Scientist: The target is ribosomal protein bS6 from Caminibacter mediatlanticus: MSLRHYETMVIVKPTLTDEEKEAIIDNIKKVISDFKGEVVAVDNIGVRELAYPIEKFERGHYYIIYYKAPAEAVIELERQLRYNEEVLRFMTVKYETKKDIKRWEEMAKNV

The starting nanobody is: QVQLVESGGGLVQAGGSLKVSCAASGRTVSDLSIAWFRQAPGKEREFVSGIIWGILVFYADSVKGRFTISRDNTKNTVSLQMDSLKPEDTAVYYCAATPYIGHLRYSPEGYDYWGQGTQVTVSS

Co-folded model of the target and the binder:
């Protein structure tokens, strides 16, 4: 089973406590780990404006997670994120070419 | 593979408004990080505003409260509404895009695709 390079942006409600946000991030790490993947970096971007309100929130708390995992991990992670009421949005980018993977490594390293 | 075309530049009086638009082809604007940069004569390109994957918006401090970035998925465009324009806003405005999210979103080096630019001139 070959690990692929992924970047997932997760936007959570800005009103969550630090403990609630930490629990979300810990669960993301657990899902990835359960599929023998590895979280390489977590970029805690913080609260930013949304382009349009989501569930009446005009701002969201943004994380970018850099991880290596099999595709099955991404499927399960996105399923769990979809059903988590505290998650406003998420999006995943897969890095496939040698050039793109090198860029991924640079971004993860500079977190 | 992504092509970007800016439009909407022109001459406007200080205090006026102007809207510049960036039409994308080859990929949906909501699957891209898209930003506006501007370059005045003799200066480096500087970040103005960006929208990451159609959701996360960023503004340079110098334009916050005056400029509004938006997207139109039907037309596959990203637009920058510029209000309360000042002479120092005079520049060529460039649209730039990347499929990545990353920490380099404020720097020109973080973007893979660029438009040709559109001139905005604000007279006093």
């Amino acid at each position: 089973m070959s690990l692929r390079h992924y970047e997932t942006m997760v936007i959570v409600k800005p009103t969550l406590t630090d403990e609630e946000k930490e629990a979300i991030i810990d669960n993301i790490k657990k899902v990835i780990s359960d599929f023998k993947g590895e979280v390489v970096a977590v970029d805690n971007i913080g609260v930013r404006e949304l382009a349009y309100p989501i569930e009446k929130f005009e701002r969201g708390h943004y994380y970018i997670i850099y991880y290596k995992a099999p595709a099955e991990a991404v499927i399960e992670l996105e399923r769990q994120l979809r059903y988590n009421e505290e998650v406003l949005r998420f999006m995943t980018v897969k890095y496939e070419t040698k050039k793109d993977i090198k860029r991924w490594e640079e971004m993860a390293k500079n977190v | 593979q992504v092509q970007l075309v800016e439009s909407g530049g022109g001459l406007v009086q200080a205090g006026g408004s102007l809207k510049v638009s960036c039409a994308a082809s080859g990929r949906t604007v909501s699957d891209l990080s898209i930003a506006w940069f501007r370059q005045a004569p003799g200066k480096e390109r500087e970040f103005v505003s960006g929208i990451i994957w159609g959701i996360l918006v960023f503004y340079a401090d110098s334009v916050k409260g005056r400029f509004t970035i938006s997207r139109d998925n039907t037309k596959n465009t990203v637009s920058l509404q510029m209000d309360s324009l000042k002479p120092e806003d005079t520049a060529v405005y460039y649209c730039a895009a990347t499929p990545y999210i990353g920490h380099l979103r404020y720097s020109p080096e973080g973007y893979d695709y660029w438009g040709q630019g559109t001139q905005v001139t604000v007279s006093s």

Where do they meet?

Colleague: With each chain numbered sequentially, rather than by an antibody scheme, the binder's CDR2 makes backbone hydrogen bonds with target Glu49 and Ala51 and covers Met9, Ile11, Tyr62 and Met91. CDR3 reaches from target Glu7, on a strand, to the helix bearing Asp100 and Arg103. All structures and binding outcomes here are predictions, with no measured affinities behind them. Each variant is built on the best design so far, the template.

Scientist: Binder Val57, in CDR2, touches target Glu49 and Ala51 and shares a backbone hydrogen bond with Glu49. What does V57Y do?

Colleague: It is predicted to weaken binding. Tyr57 keeps the Ala51 contact but loses Glu49, hydrogen bond included, and binder Ile51 and Ile55 also lose contacts. The ring may be too bulky to let the backbones pair.

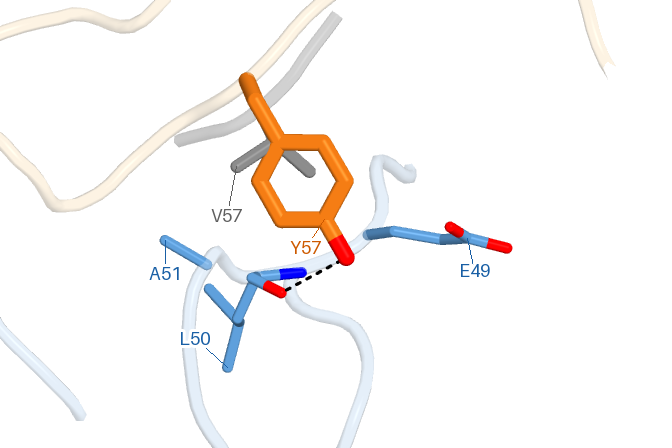
V57Y beside target Glu49, Leu50 and Ala51, with the old side chain gray, the new one orange and target residues blue. Here and below, any dashes link polar atoms that lie close in one sampled model; the discussion ignores those that don't recur across predictions.

Scientist: What about F58I with Y59R? Binder Phe58 rests against target Arg48, while Tyr59 grazes target Glu49.

Colleague: Predicted binding is essentially unchanged, so the template stays. Arg59 forms a salt bridge with Glu49, but Ile58 has no lasting contact and binder Ile51 leaves target Ala51. The gain and losses may cancel.

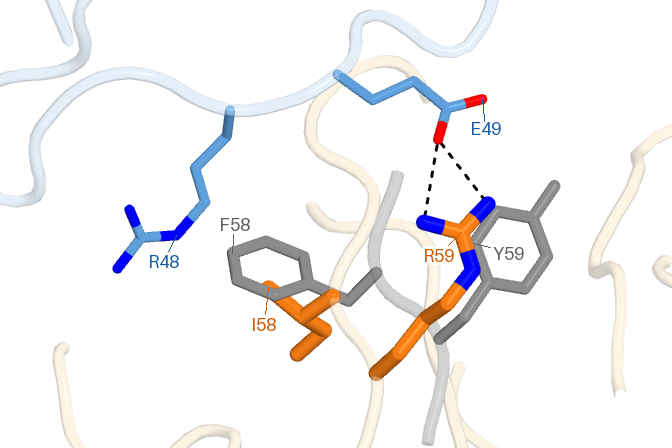
F58I and Y59R with target Arg48 and Glu49.

Scientist: D31N comes with Y100P. Binder Asp31, in CDR1, has no regular partner, while Tyr100, in CDR3, touches target Tyr95, Asp100 and Arg103, hydrogen bonding to Asp100.

Colleague: This variant is predicted to bind far more weakly, and it cannot be placed reliably on the target. Proline removes the ring and hydroxyl and constrains the backbone, making it the likelier cause, though neither swap is isolated.

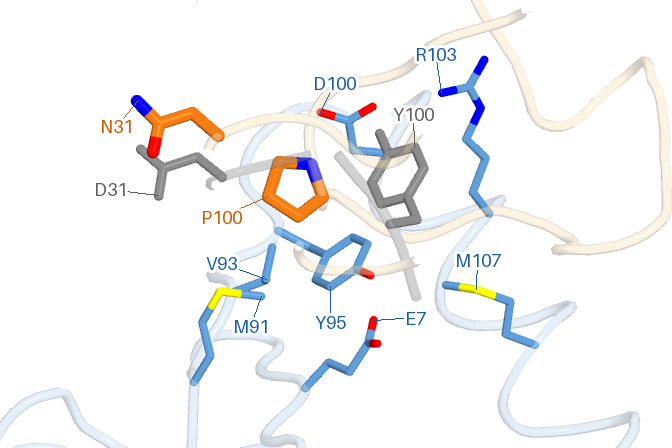
Y100P and D31N, with target residues including Tyr95, Asp100 and Arg103.

Scientist: Binder Ile52 lies against target Met9. How does I52R fare?

Colleague: It is predicted to be severely damaging. No dependable bound arrangement emerges, perhaps because a long, charged side chain is hard to bury beside a hydrophobic methionine.

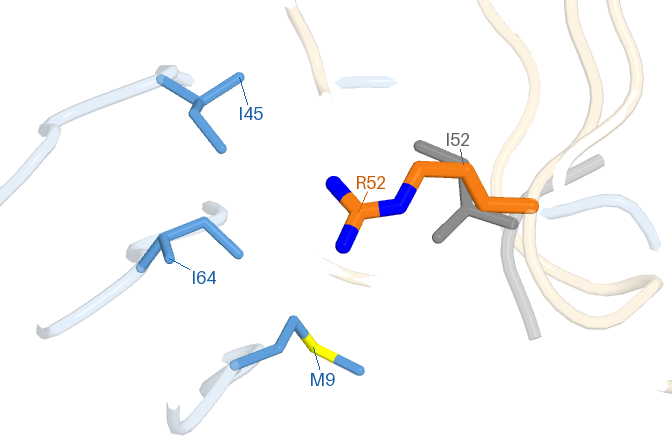
I52R near target Met9, Ile45 and Ile64.

Scientist: And W53I with G102W? Binder Trp53 touches target Met91, and the backbone of binder Gly102 hydrogen bonds to target Glu7.

Colleague: Predicted binding is much weaker, and the complex is too uncertain to read contacts from. Tryptophan may not fit where glycine sat, or position 53 may miss its ring; the two effects cannot be separated.

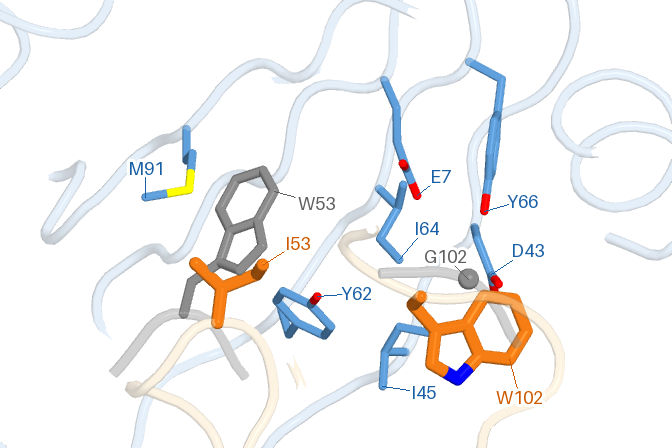
G102W and W53I, with target residues including Glu7, Tyr66 and Met91.

Scientist: Take L56F with D112V. Binder Leu56 contacts target Arg48 and Tyr62, and Asp112, in CDR3, forms a salt bridge with target Arg103.

Colleague: Together they are predicted to weaken binding. Phe56 adds target Ile11 and Leu50, but Val112 only brushes Arg103, and binder Ile55 loses target Tyr52. Crowding by the ring or the missing charge could outweigh the added packing.

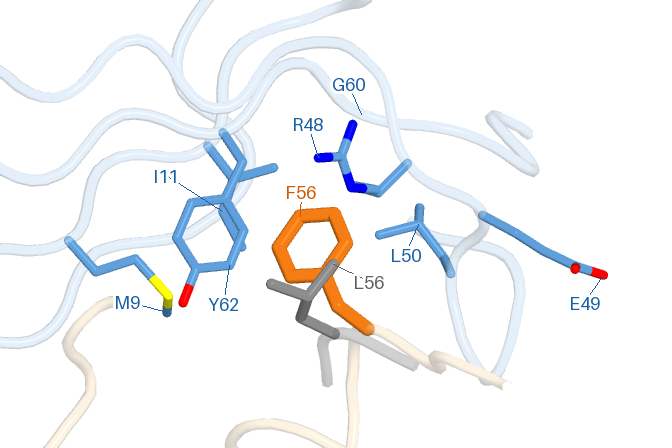
L56F among target Ile11, Arg48, Leu50 and Tyr62.

Scientist: What of V57L with L104A? Binder Val57 sits against target Glu49 and Ala51, while Leu104, in CDR3, makes no consistent contact.

Colleague: The pair is predicted to bind more tightly and becomes the template. Leu57 keeps the backbone bond and adds target Leu50. Ala104 has no regular partner either; binder His103 gains target Arg103, and Ile51 loses target Ala51. A slightly longer aliphatic chain plausibly fills space without parting the backbones, but neither swap can take sole credit.

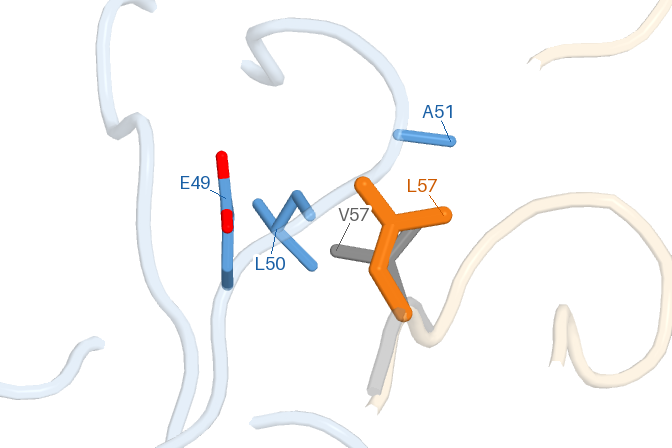
V57L alongside target Glu49, Leu50 and Ala51.

Scientist: Binder Gly54 only skims target Ala51 and Tyr52. What happens with G54W?

Colleague: Predicted binding is reduced. Trp54 does settle against Tyr52, so the contacts don't explain the loss. The loop may need a backbone shape that glycine adopts more easily.

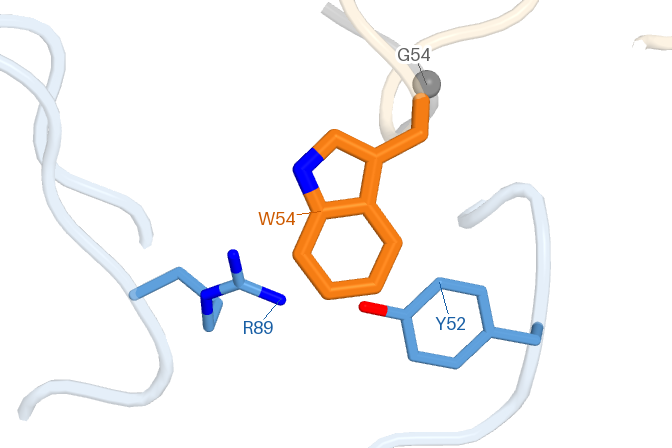
G54W with target Tyr52 and Arg89.

Scientist: And Y59K, where the binder's tyrosine hardly reaches target Glu49?

Colleague: It is predicted to be tolerated, with no clear gain, and is not kept. Lys59 also just grazes Glu49, while binder Ile55 picks up target Ile11 and Ile54. A nearby opposite charge seems to offer little here.

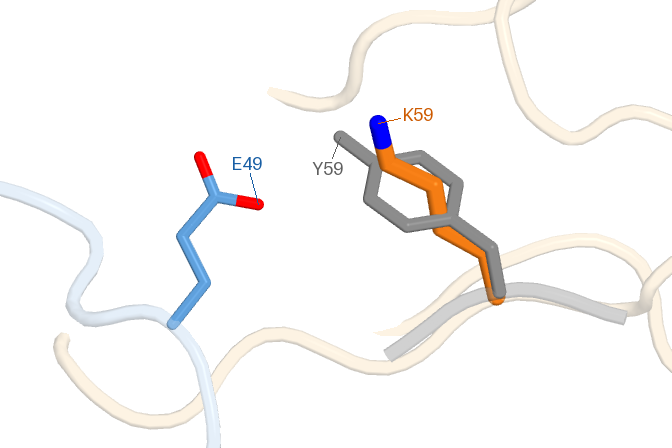
Y59K next to target Glu49.

Scientist: In the template, binder Trp53 touches target Met91 and Val93. What does W53Y do?

Colleague: Predicted binding is stronger, and the swap joins the template. Tyr53 keeps Met91 but gives up Val93, so contacts alone don't account for the gain. The smaller ring may simply sit more comfortably.

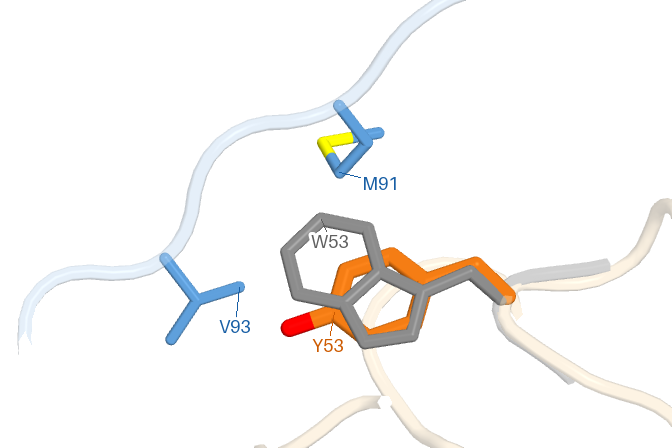
W53Y beside target Met91 and Val93.

Scientist: D112Y replaces the binder aspartate that pairs with target Arg103. What follows?

Colleague: Predicted binding is about the same, and the template retains Asp112. Tyr112 instead leans on target Asp100 and hydrogen bonds to it, which may compensate for the lost salt bridge.

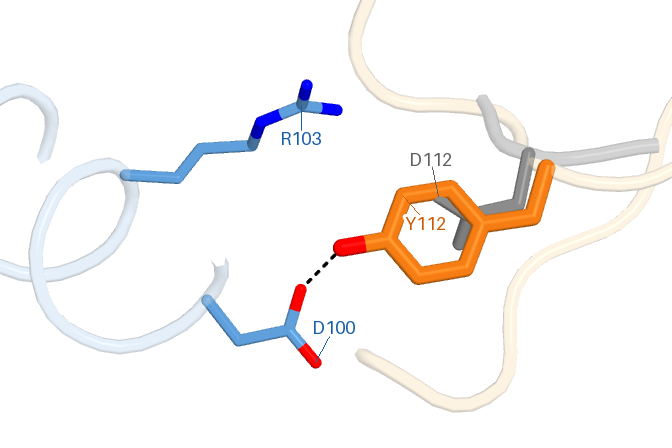
D112Y with target Asp100 and Arg103.

Scientist: How about G102Y, at the binder glycine whose backbone bonds to target Glu7?

Colleague: That variant is predicted to bind more weakly. The hydrogen bond disappears, and Tyr102 makes only glancing contact with target Glu7 and Met107. A large side chain probably prevents the backbone's close approach, which also fits the variant containing G102W.

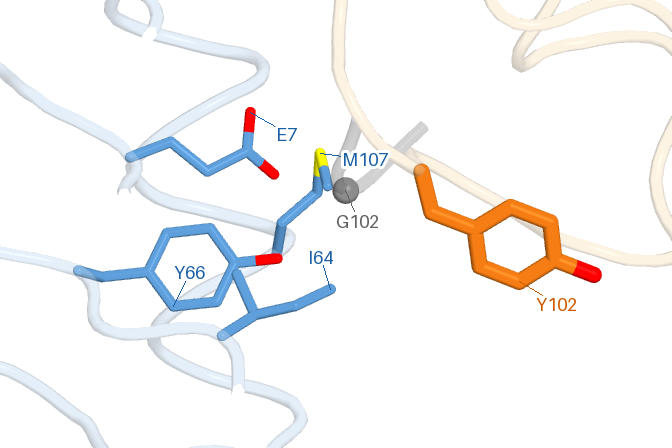
G102Y near target Glu7, Ile64, Tyr66 and Met107.

Scientist: Binder Leu57 touches target Glu49, Leu50 and Ala51 and holds the backbone bond to Glu49. What about L57F?

Colleague: Predicted binding is sharply reduced. Phe57 retains only Ala51 and loses the hydrogen bond, just as tyrosine does. Since phenylalanine has no hydroxyl, the rigid ring itself looks responsible.

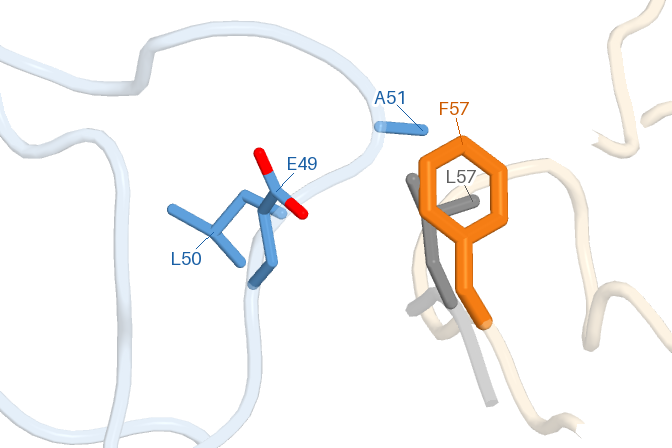
L57F with target Glu49, Leu50 and Ala51.

Scientist: What does L56I do, given that binder Leu56 lies against target Arg48 and Tyr62?

Colleague: It is predicted to be advantageous and is carried forward. Ile56 keeps both partners and adds target Ile11. The two side chains are the same size, so branching nearer the backbone probably suits the shape of this patch.

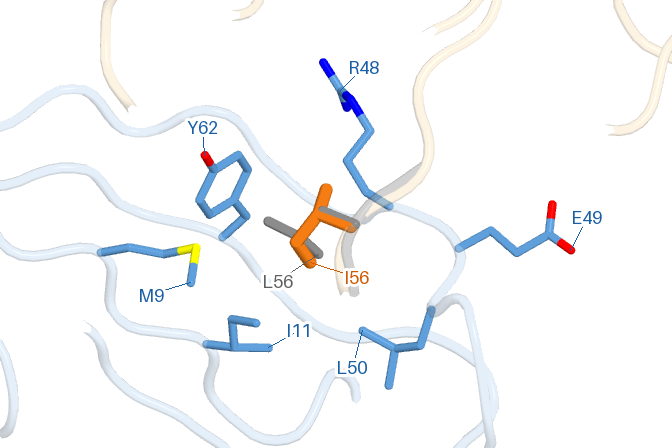
L56I among target Ile11, Arg48 and Tyr62.

Scientist: With binder Ile56 now touching target Ile11, Arg48 and Tyr62, how does I56Y compare?

Colleague: It is predicted to weaken binding greatly. Tyr56 trades Ile11 for target Met9 and Ile45. Although binder Ile55 gains target Tyr52, binder Phe58 loses target Ile45, Arg48 and Tyr62. The new ring appears to take up space its neighbor needs.

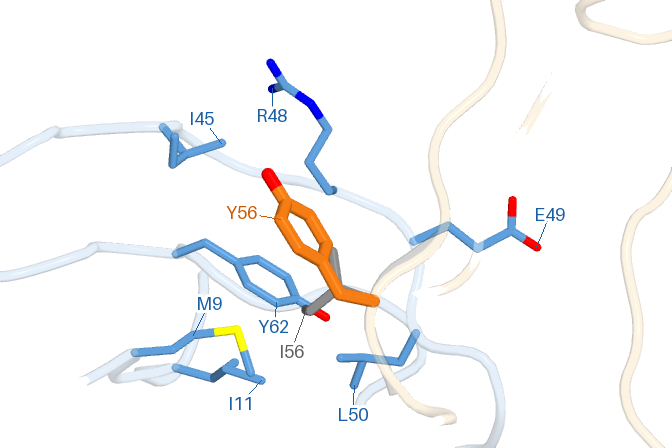
I56Y amid target Met9, Ile11, Ile45, Arg48 and Tyr62.

Scientist: And I56F with L57Y? Binder Ile56 has those same partners, while Leu57 runs along target Glu49 to Ala51.

Colleague: Predicted binding is far weaker. Phe56 loses target Ile11, and Tyr57 keeps only Ala51, without the backbone bond. Binder Phe58 parts from target Ile45 and Tyr62, and framework Arg71 from target Tyr52. The swaps' shares are unknown, but crowding would fit the other aromatic variants at both positions.

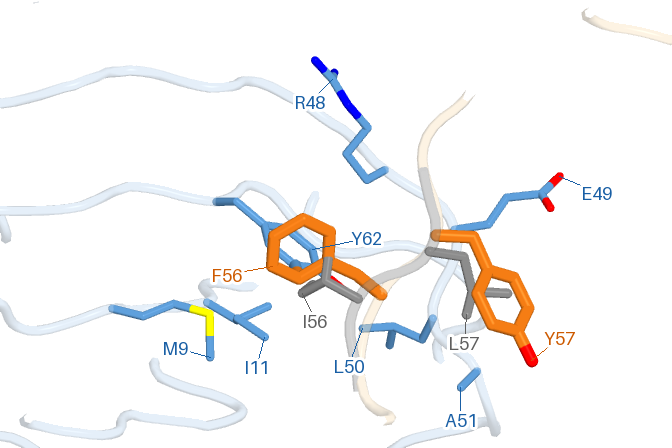
I56F and L57Y, with target residues including Ile11, Glu49, Ala51 and Tyr62.

Scientist: Binder Ile52 now makes only light contact with target Met9 and Tyr62. What does I52K do?

Colleague: It is predicted to be very damaging, even though Lys52 lies against Tyr62. As with arginine, the likely cost is a positive charge in hydrophobic surroundings. Light contact need not mean a position is free to change.

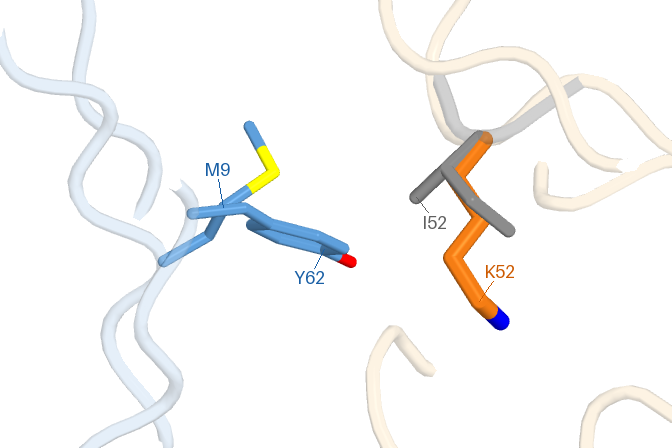
I52K beside target Met9 and Tyr62.

Scientist: Which design comes out best overall?

Colleague: The one carrying W53Y, L56I, V57L and L104A, which has a confidently modelled interface and is predicted to bind far more tightly than the start: QVQLVESGGGLVQAGGSLKVSCAASGRTVSDLSIAWFRQAPGKEREFVSGIIYGIILFYADSVKGRFTISRDNTKNTVSLQMDSLKPEDTAVYYCAATPYIGHARYSPEGYDYWGQGTQVTVSS

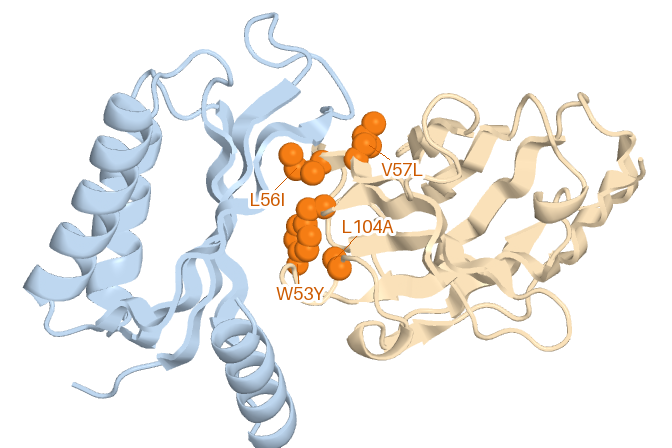
The final complex, with the target pale blue, the binder pale orange and side chains that differ from the start as orange spheres.

Scientist: So what does this target want from a binder?

Colleague: The predictions favor a CDR2 whose backbone pairs with target Ala51 and Glu49 through binder positions 55 and 57. Medium-sized aliphatic side chains suit that stretch, with Ile56 against target Ile11, Arg48 and Tyr62, and Leu57 along target Leu50. Rings fit on either side, with binder Tyr53 on target Met91 and Phe58 on target Ile45, Arg48 and Tyr62.

In CDR3, they favor keeping Tyr100 against target Tyr95 and Asp100, and Gly102 close to target Glu7. Binder Ile101 covers the hydrophobic strand surface, His103 meets the helix and Arg105 pairs with target Asp43, though no swap tests these. Binder positions 59 and 112 accept some substitutions without clear benefit.

The predictions disfavor rings at binder positions 56 and 57, positive charge at 52, bulky replacements for Gly54 and Gly102, and probably proline at 100. Above all, they favor side chains that fit while leaving the backbone hydrogen bonds intact.